Student: The target is a ribonuclease R winged-helix domain-containing protein from Halobacteria. Where does this 91-residue minibinder sit on it?

Target: MTGNDDTILEYLHEKQVALSPTGLHINLDREGYNISYSTVKRRLGHLEDVNLVERIDRKGGYYILTEKGQRYLSGDLGTEELEKADES

Starting binder: SLLRKRKREEAAAAVKESKDPNKILAYLRQITKYSTELSAFTLLFKTLDVARVKLEAMGDPNDMDRFGAIKKRAKLKQKRVAEEEAAAANQ

Modelled complex:
Amino acid sequence: MTGNDDTILEYLHEKQVALSPTGLHINLDREGYNISYSTVKRRLGHLEDVNLVERIDRKGGYYILTEKGQRYLSGDLGTEELEKADES
Amino acid sequence: SLLRKRKREEAAAAVKESKDPNKILAYLRQITKYSTELSAFTLLFKTLDVARVKLEAMGDPNDMDRFGAIKKRAKLKQKRVAEEEAAAANQ
């Protein structure tokens, strides 16, 4: 887990919305974060693989924070547990 | 409100007590969330300094990278709150 992962998760949690990689990148950039589109897209893929975010139905492409993602932000889920479970 | 102030103070004390880096980071997110007026940011930045020293001593560079993201979010929120208070003062 990286600081960019935390920034993405906290933004989705604060705004209570689903966003596409483009929408997330634009909004983070407008708020003063300096995270490239390619990084946002790559980290969203990782966060989906570990079930901290999920894609909403309707052709995909929009990500929302999961209940597991909320537990991560609350400190109830260790990053080592996530990496250990999904490294294989 | 008095509830928000209590929440910030409780989370700041928890940062000092905790030995779990994930909990330390979560408490910093809580203080930032409840820092909704300019007077709140003194405690927030003092607590960030305490957490930085503790996390550096734990020696995991991933924890420091995540800490850096929280500090940036705190600075951006301080700026936003300052702008909101300045706008309210001009009405």

Tutor: It covers an acidic helical surface bearing target D6, E10 and E14, plus neighbouring loops. All structures and binding effects here come from prediction, not laboratory measurement.

On binder helix 2, K23 pairs with target D76, A26 rests on target S74, and R29 pairs with target D6 and E10. On binder helix 4, D65, R66 and A69 meet the target's N-terminus, K72 and L76 meet target G32 and Y33, and R73 and R80 reach the acidic helix. Every swap is in the binder and is judged against the baseline, the best design so far.

Student: What does the first trial, T47S/I70L, do?

Tutor: T47 in helix 3 has no stable target contact, and I70 in helix 4 only grazes target E10. The pair scores above the start and becomes the baseline. S47 stays off the target and L70 still grazes E10, so the contacts don't explain the gain.

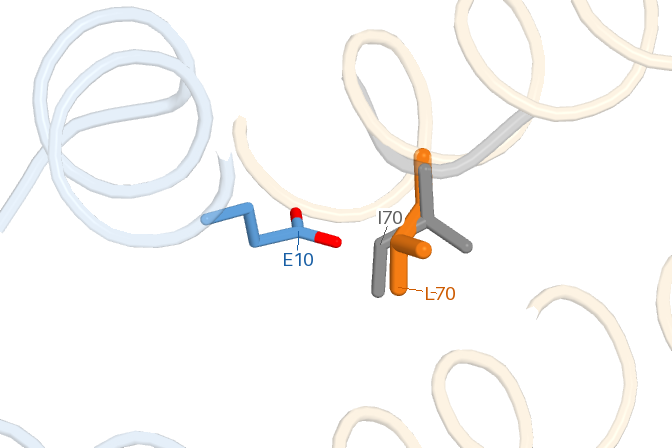
I70L beside target E10, with the old side chain gray, the new one orange and the target blue. Here and below, any dashes link polar atoms that lie close in one sampled model; a bond that most other predictions lack is treated as absent in the text.

Student: And R6A/K75Q?

Tutor: Neither R6 in helix 1 nor K75 in helix 4 engages the target. Predicted affinity is about the same, so the baseline stays. The replacements make no lasting contact either, suggesting that these charges matter little to binding.

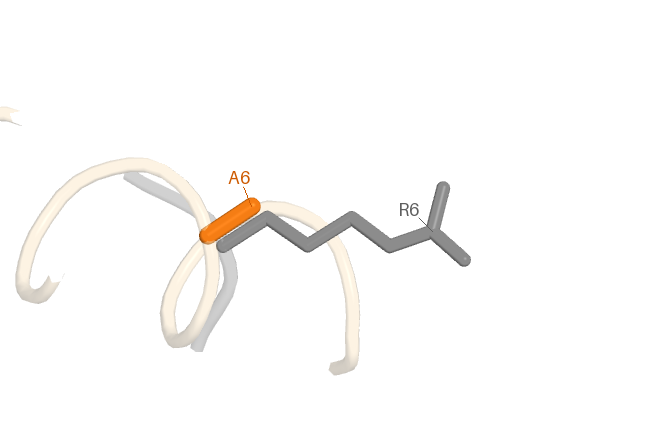
R6A, with no target residue near enough to draw.

Student: How about A69G/R73L?

Tutor: A69 lies against target G3. R73 leans on target E10, forms salt bridges with E10 and E14, and hydrogen-bonds to Y33. The variant scores far below the baseline, with no reliable placement on the target. Leucine cannot pair with acids and glycine can loosen a helix, so either could be responsible.

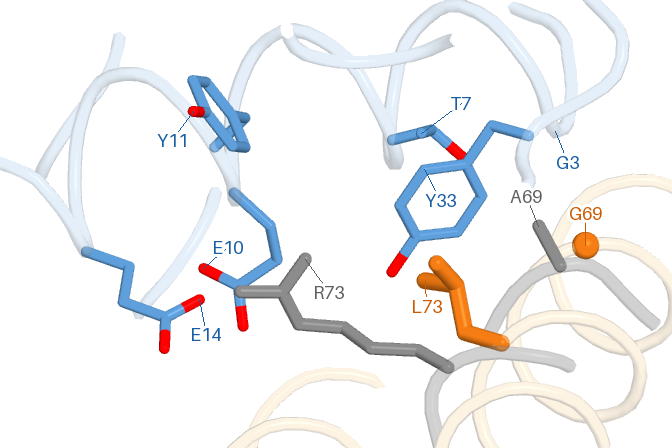
A69G/R73L with target G3, T7, E10, Y11, E14 and Y33.

Student: What happens with R29V/N62M?

Tutor: Besides its salt bridges, R29 presses on target E10 and L73 and hydrogen-bonds to the L73 backbone. N62, in helix 4, brushes target M1. Predicted affinity is much lower, and the binding mode is uncertain. Valine lacks arginine's reach and charge, the likelier cause, though N62M may contribute.

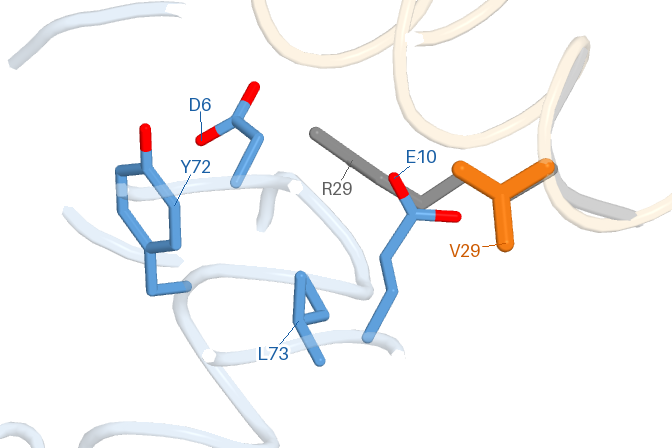
R29V overlaid on the earlier pose, with target D6, E10, Y72 and L73.

Student: And R66K/L76A?

Tutor: R66 lies along target M1, T2 and D6, pairing with D6 and hydrogen-bonding to Y72. L76 rests on target Y33. This trial comes out far behind in the prediction, with no dependable arrangement. Lysine keeps the charge but lacks arginine's broad hydrogen-bonding tip, while alanine would cover less of the target's ring. Either loss could matter.

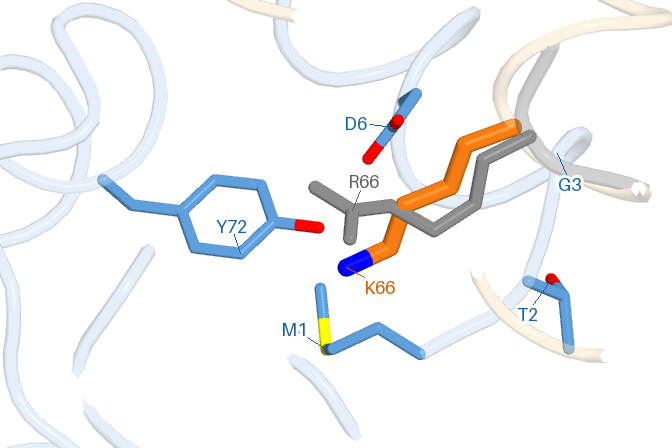
R66K overlaid on the earlier pose, with target M1, T2, G3, D6 and Y72.

Student: What about D65Y/R66K?

Tutor: D65 hydrogen-bonds to the backbone of target G3, beside the R66 network. The pair is expected to reduce affinity sharply, and its placement is unresolved. The recurrence of R66K suggests that charge alone is insufficient there, but a bulky tyrosine could also disrupt the backbone bond.

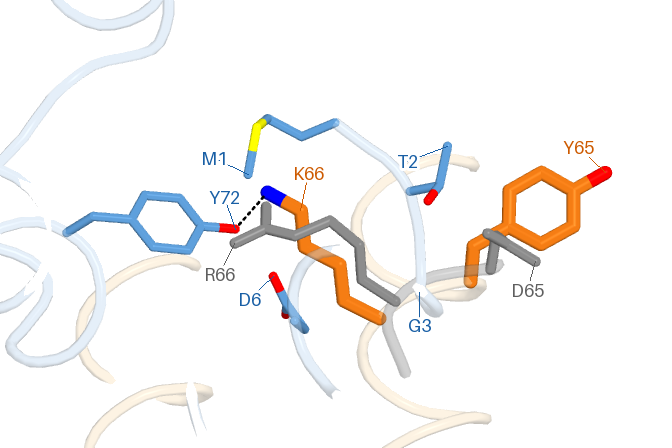
D65Y/R66K with target M1, T2, G3, D6 and Y72.

Student: How does D20T/D65E fare?

Tutor: D20, in a binder loop, skims target G75, and D65 has its bond to target G3. It scores far below the baseline. T20 has no stable contact, while E65 keeps the bond. Binder N62 gains a hydrogen bond to the target M1 backbone, but R66 no longer lies against M1. The longer glutamate may disturb this corner, though these small changes don't clearly explain such a drop.

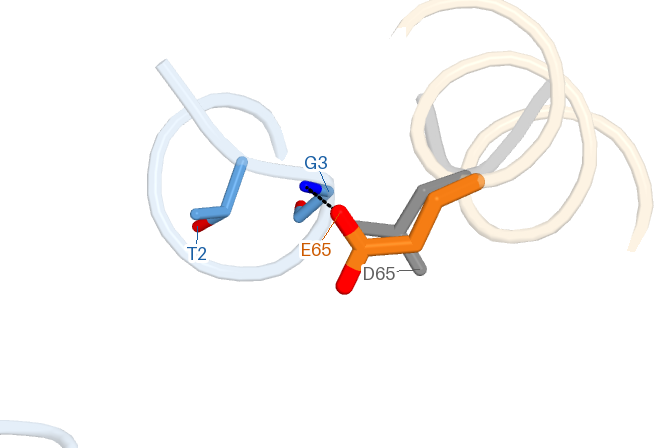
D65E with target T2 and G3.

Student: And R66W/R73W?

Tutor: These arginines form salt bridges to target D6, E10 and E14. Predicted affinity is far lower, and no convincing complex emerges. Large, neutral rings probably suit this acidic surface poorly.

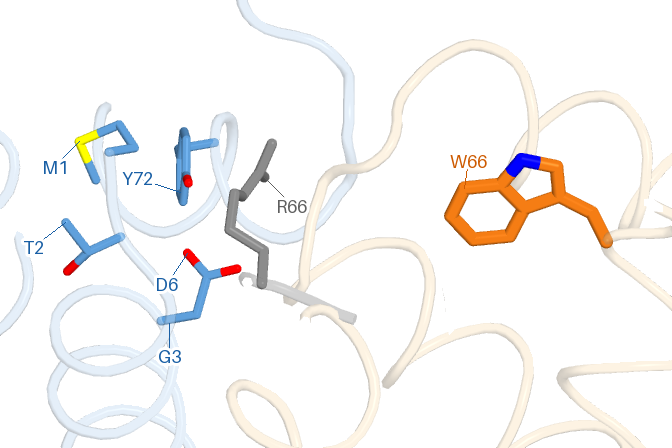
R66W overlaid on the earlier pose, with target M1, T2, G3, D6 and Y72.

Student: What does A69H/R80K do?

Tutor: A69 sits on target G3, and R80 pairs with target E14. The variant falls far behind in the prediction. H69 still meets G3 and adds a hydrogen bond to target N4, while K80 makes no lasting contact. Binder R66 and R73 gain packing against target G3 and Y33, respectively. Extra contacts need not help: crowding by histidine or the lost salt bridge may outweigh them.

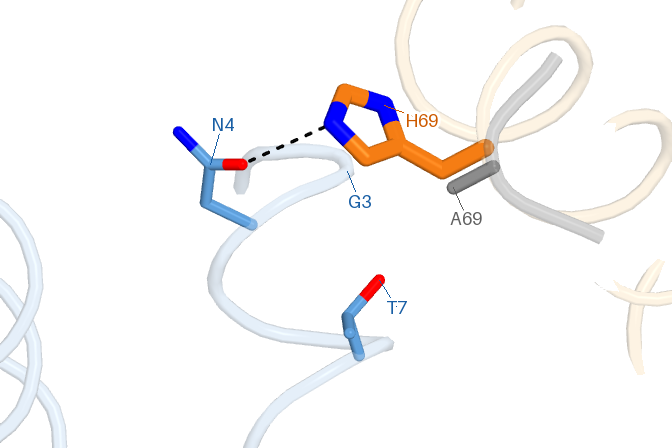
A69H with target G3, N4 and T7.

Student: And N22V/R73E?

Tutor: N22 in helix 2 lightly touches target G75 and L77, while R73 bridges target E10 and E14. These swaps are expected to reduce affinity greatly. The binder finds no trustworthy position, plausibly because E73 would face acids that repel it.

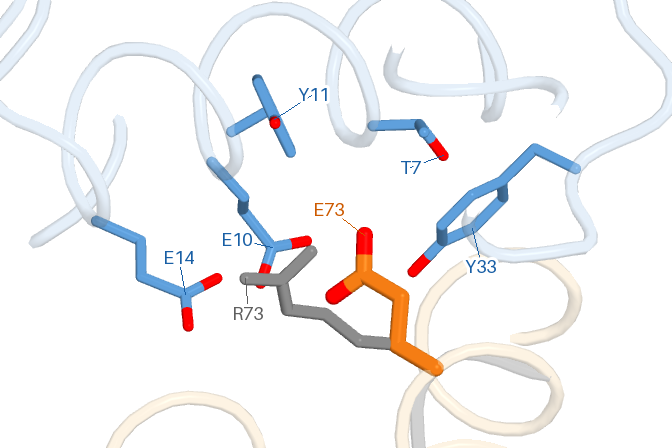
R73E overlaid on the earlier pose, with target T7, E10, Y11, E14 and Y33.

Student: What about L70I/R73Y?

Tutor: L70 grazes target E10, next to those same R73 salt bridges. The result scores far below the baseline. I70 has no stable contact, and Y73 lies against target E14 and hydrogen-bonds to it. Binder R80 switches from target E14 to E31. A neutral hydrogen bond probably cannot replace the charge pairing, although undoing I70L may also cost something.

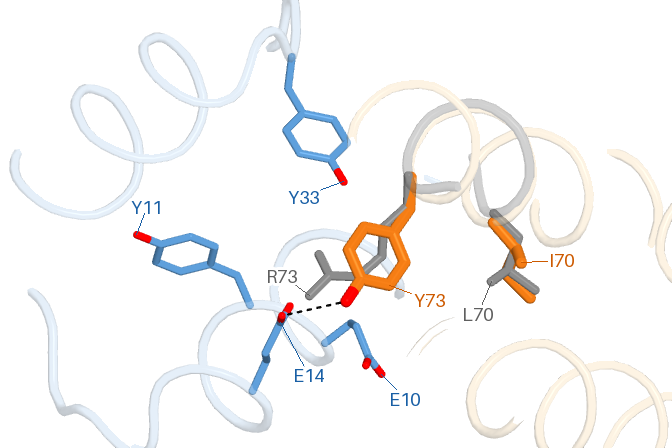
L70I/R73Y with target E10, Y11, E14 and Y33.

Student: How does K23W/R80T turn out?

Tutor: K23 rests on target G75 and pairs with D76, and R80 pairs with target E14. Predicted affinity is much lower. The binder shifts, W23 merely brushes target G75 and E81, and T80 holds nothing steadily. Losing salt bridges on both helices may let it slide.

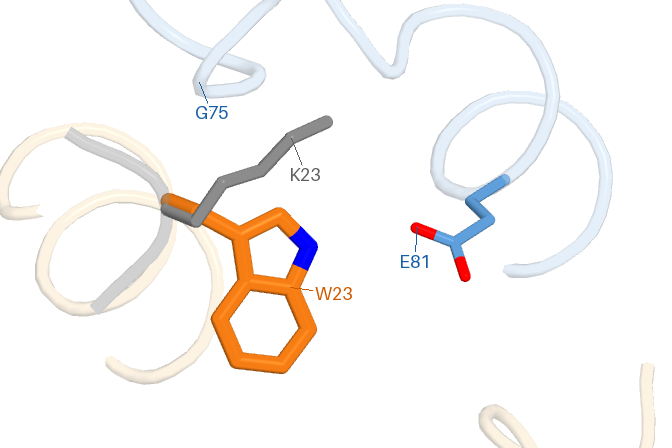
K23W with target G75 and E81, the old binder overlaid on the new pose.

Student: And V53T/R73K?

Tutor: V53 in helix 3 has no regular target partner, while R73 engages target E10, E14 and Y33. This pair comes out ahead in the prediction and becomes the baseline. T53 stays off the target. K73 keeps both salt bridges but drops the E10 packing and Y33 hydrogen bond, and binder R80 leaves target E14, pairing with E31. Positive charge thus seems to be what position 73 needs, though the contacts don't explain the gain and neither swap can take sole credit.

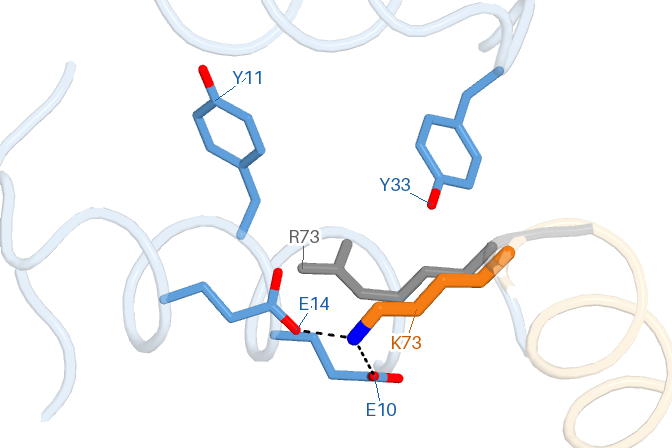
R73K with target E10, Y11, E14 and Y33.

Student: What happens with K71L/K75Q?

Tutor: Both lysines are in helix 4, without lasting target contacts. The variant scores about level with the baseline and is not kept. The new residues are equally uninvolved, so positive charge seems to count mainly where it meets the target.

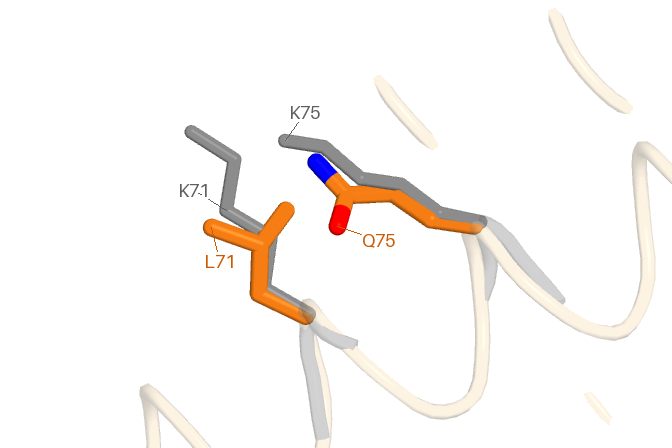
K71L/K75Q, with no target residue near enough to draw.

Student: And K75Q/R80K?

Tutor: K75 has no target partner, and R80 now pairs with target E31. Predicted affinity is essentially unchanged, and the baseline stands. K80 loses that bridge, which therefore looks dispensable. This casts suspicion on histidine in A69H/R80K, although R80 has a different partner in that trial's baseline.

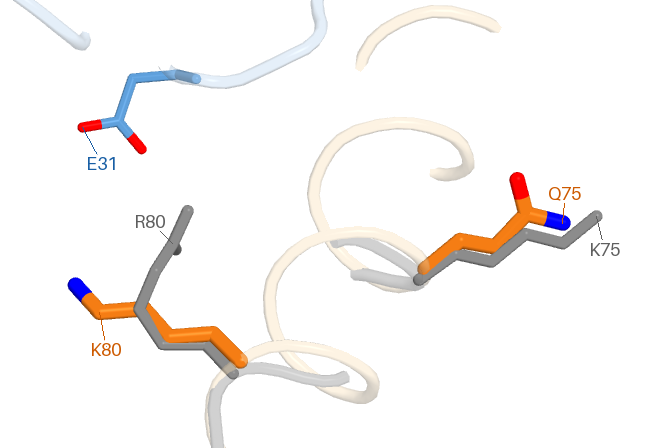
K75Q/R80K with target E31.

Student: How about R4A/V50I?

Tutor: R4 in helix 1 and V50 in helix 3 make no persistent target contact. The prediction is roughly a tie, so the baseline remains. Neither replacement engages the target, which probably explains it.

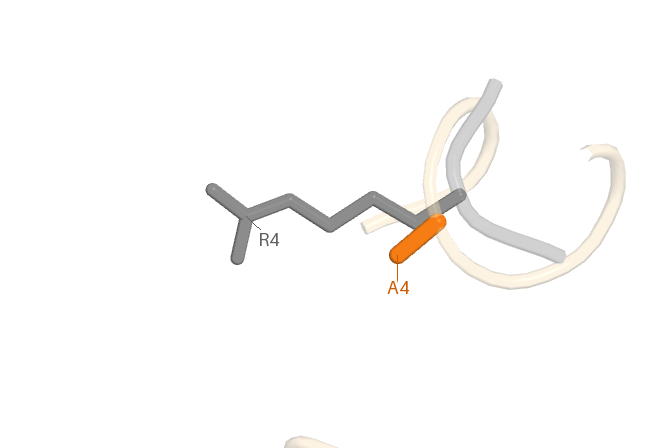
R4A, with no target residue near enough to draw.

Student: What does A69I/R80W do?

Tutor: A69 lies on target G3, and R80 bridges to target E31. The variant scores far below the baseline and cannot be placed with confidence. Branched isoleucine may not fit so close to the target backbone, though tryptophan could interfere too.

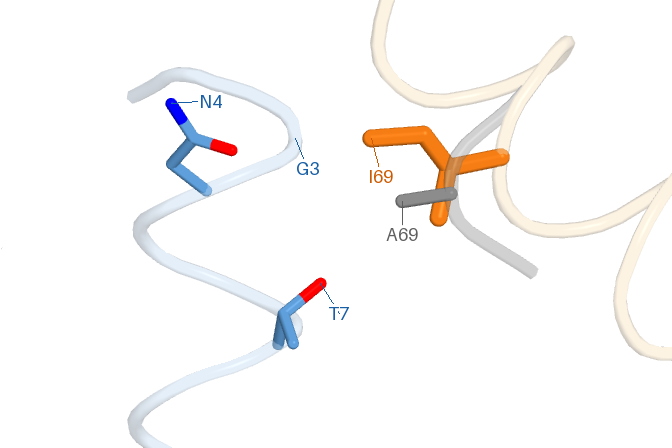
A69I with target G3, N4 and T7.

Student: Which design is best overall?

Tutor: The one carrying T47S/V53T/I70L/R73K. It scores above the start, and its interface is predicted with confidence.

Final binder: SLLRKRKREEAAAAVKESKDPNKILAYLRQITKYSTELSAFTLLFKSLDVARTKLEAMGDPNDMDRFGALKKKAKLKQKRVAEEEAAAANQ

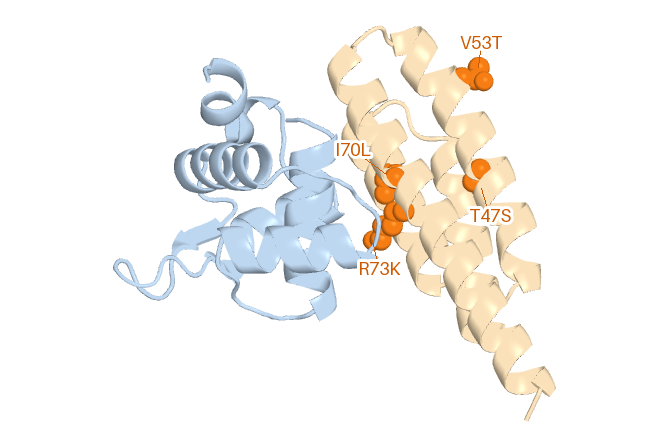
The final complex, target pale blue and binder pale orange, with side chains that differ from the start as orange spheres.

Student: So what does this target want from a binder?

Tutor: The predictions favor long, positive side chains facing its acids: binder K23 at target D76, R29 at D6 and E10, R66 at D6, and lysine or arginine at binder position 73 for E10 and E14. At 29 and 66, arginine also supplies packing and hydrogen bonds. Near target G3, they favor the short binder D65 for a backbone hydrogen bond and the small A69 for a close fit. Binder A26 on target S74, and K72 and L76 around target Y33, complete the interface, though their individual contributions are untested.

Binder position 80 tolerates lysine in the final design, and several positions off the interface accept swaps. Because the swaps come in pairs, single-position rules are inferences, but the predictions argue against neutral or acidic replacements at 23, 29, 66 and 73, lysine at 66, larger residues at 65, and glycine or added bulk at 69.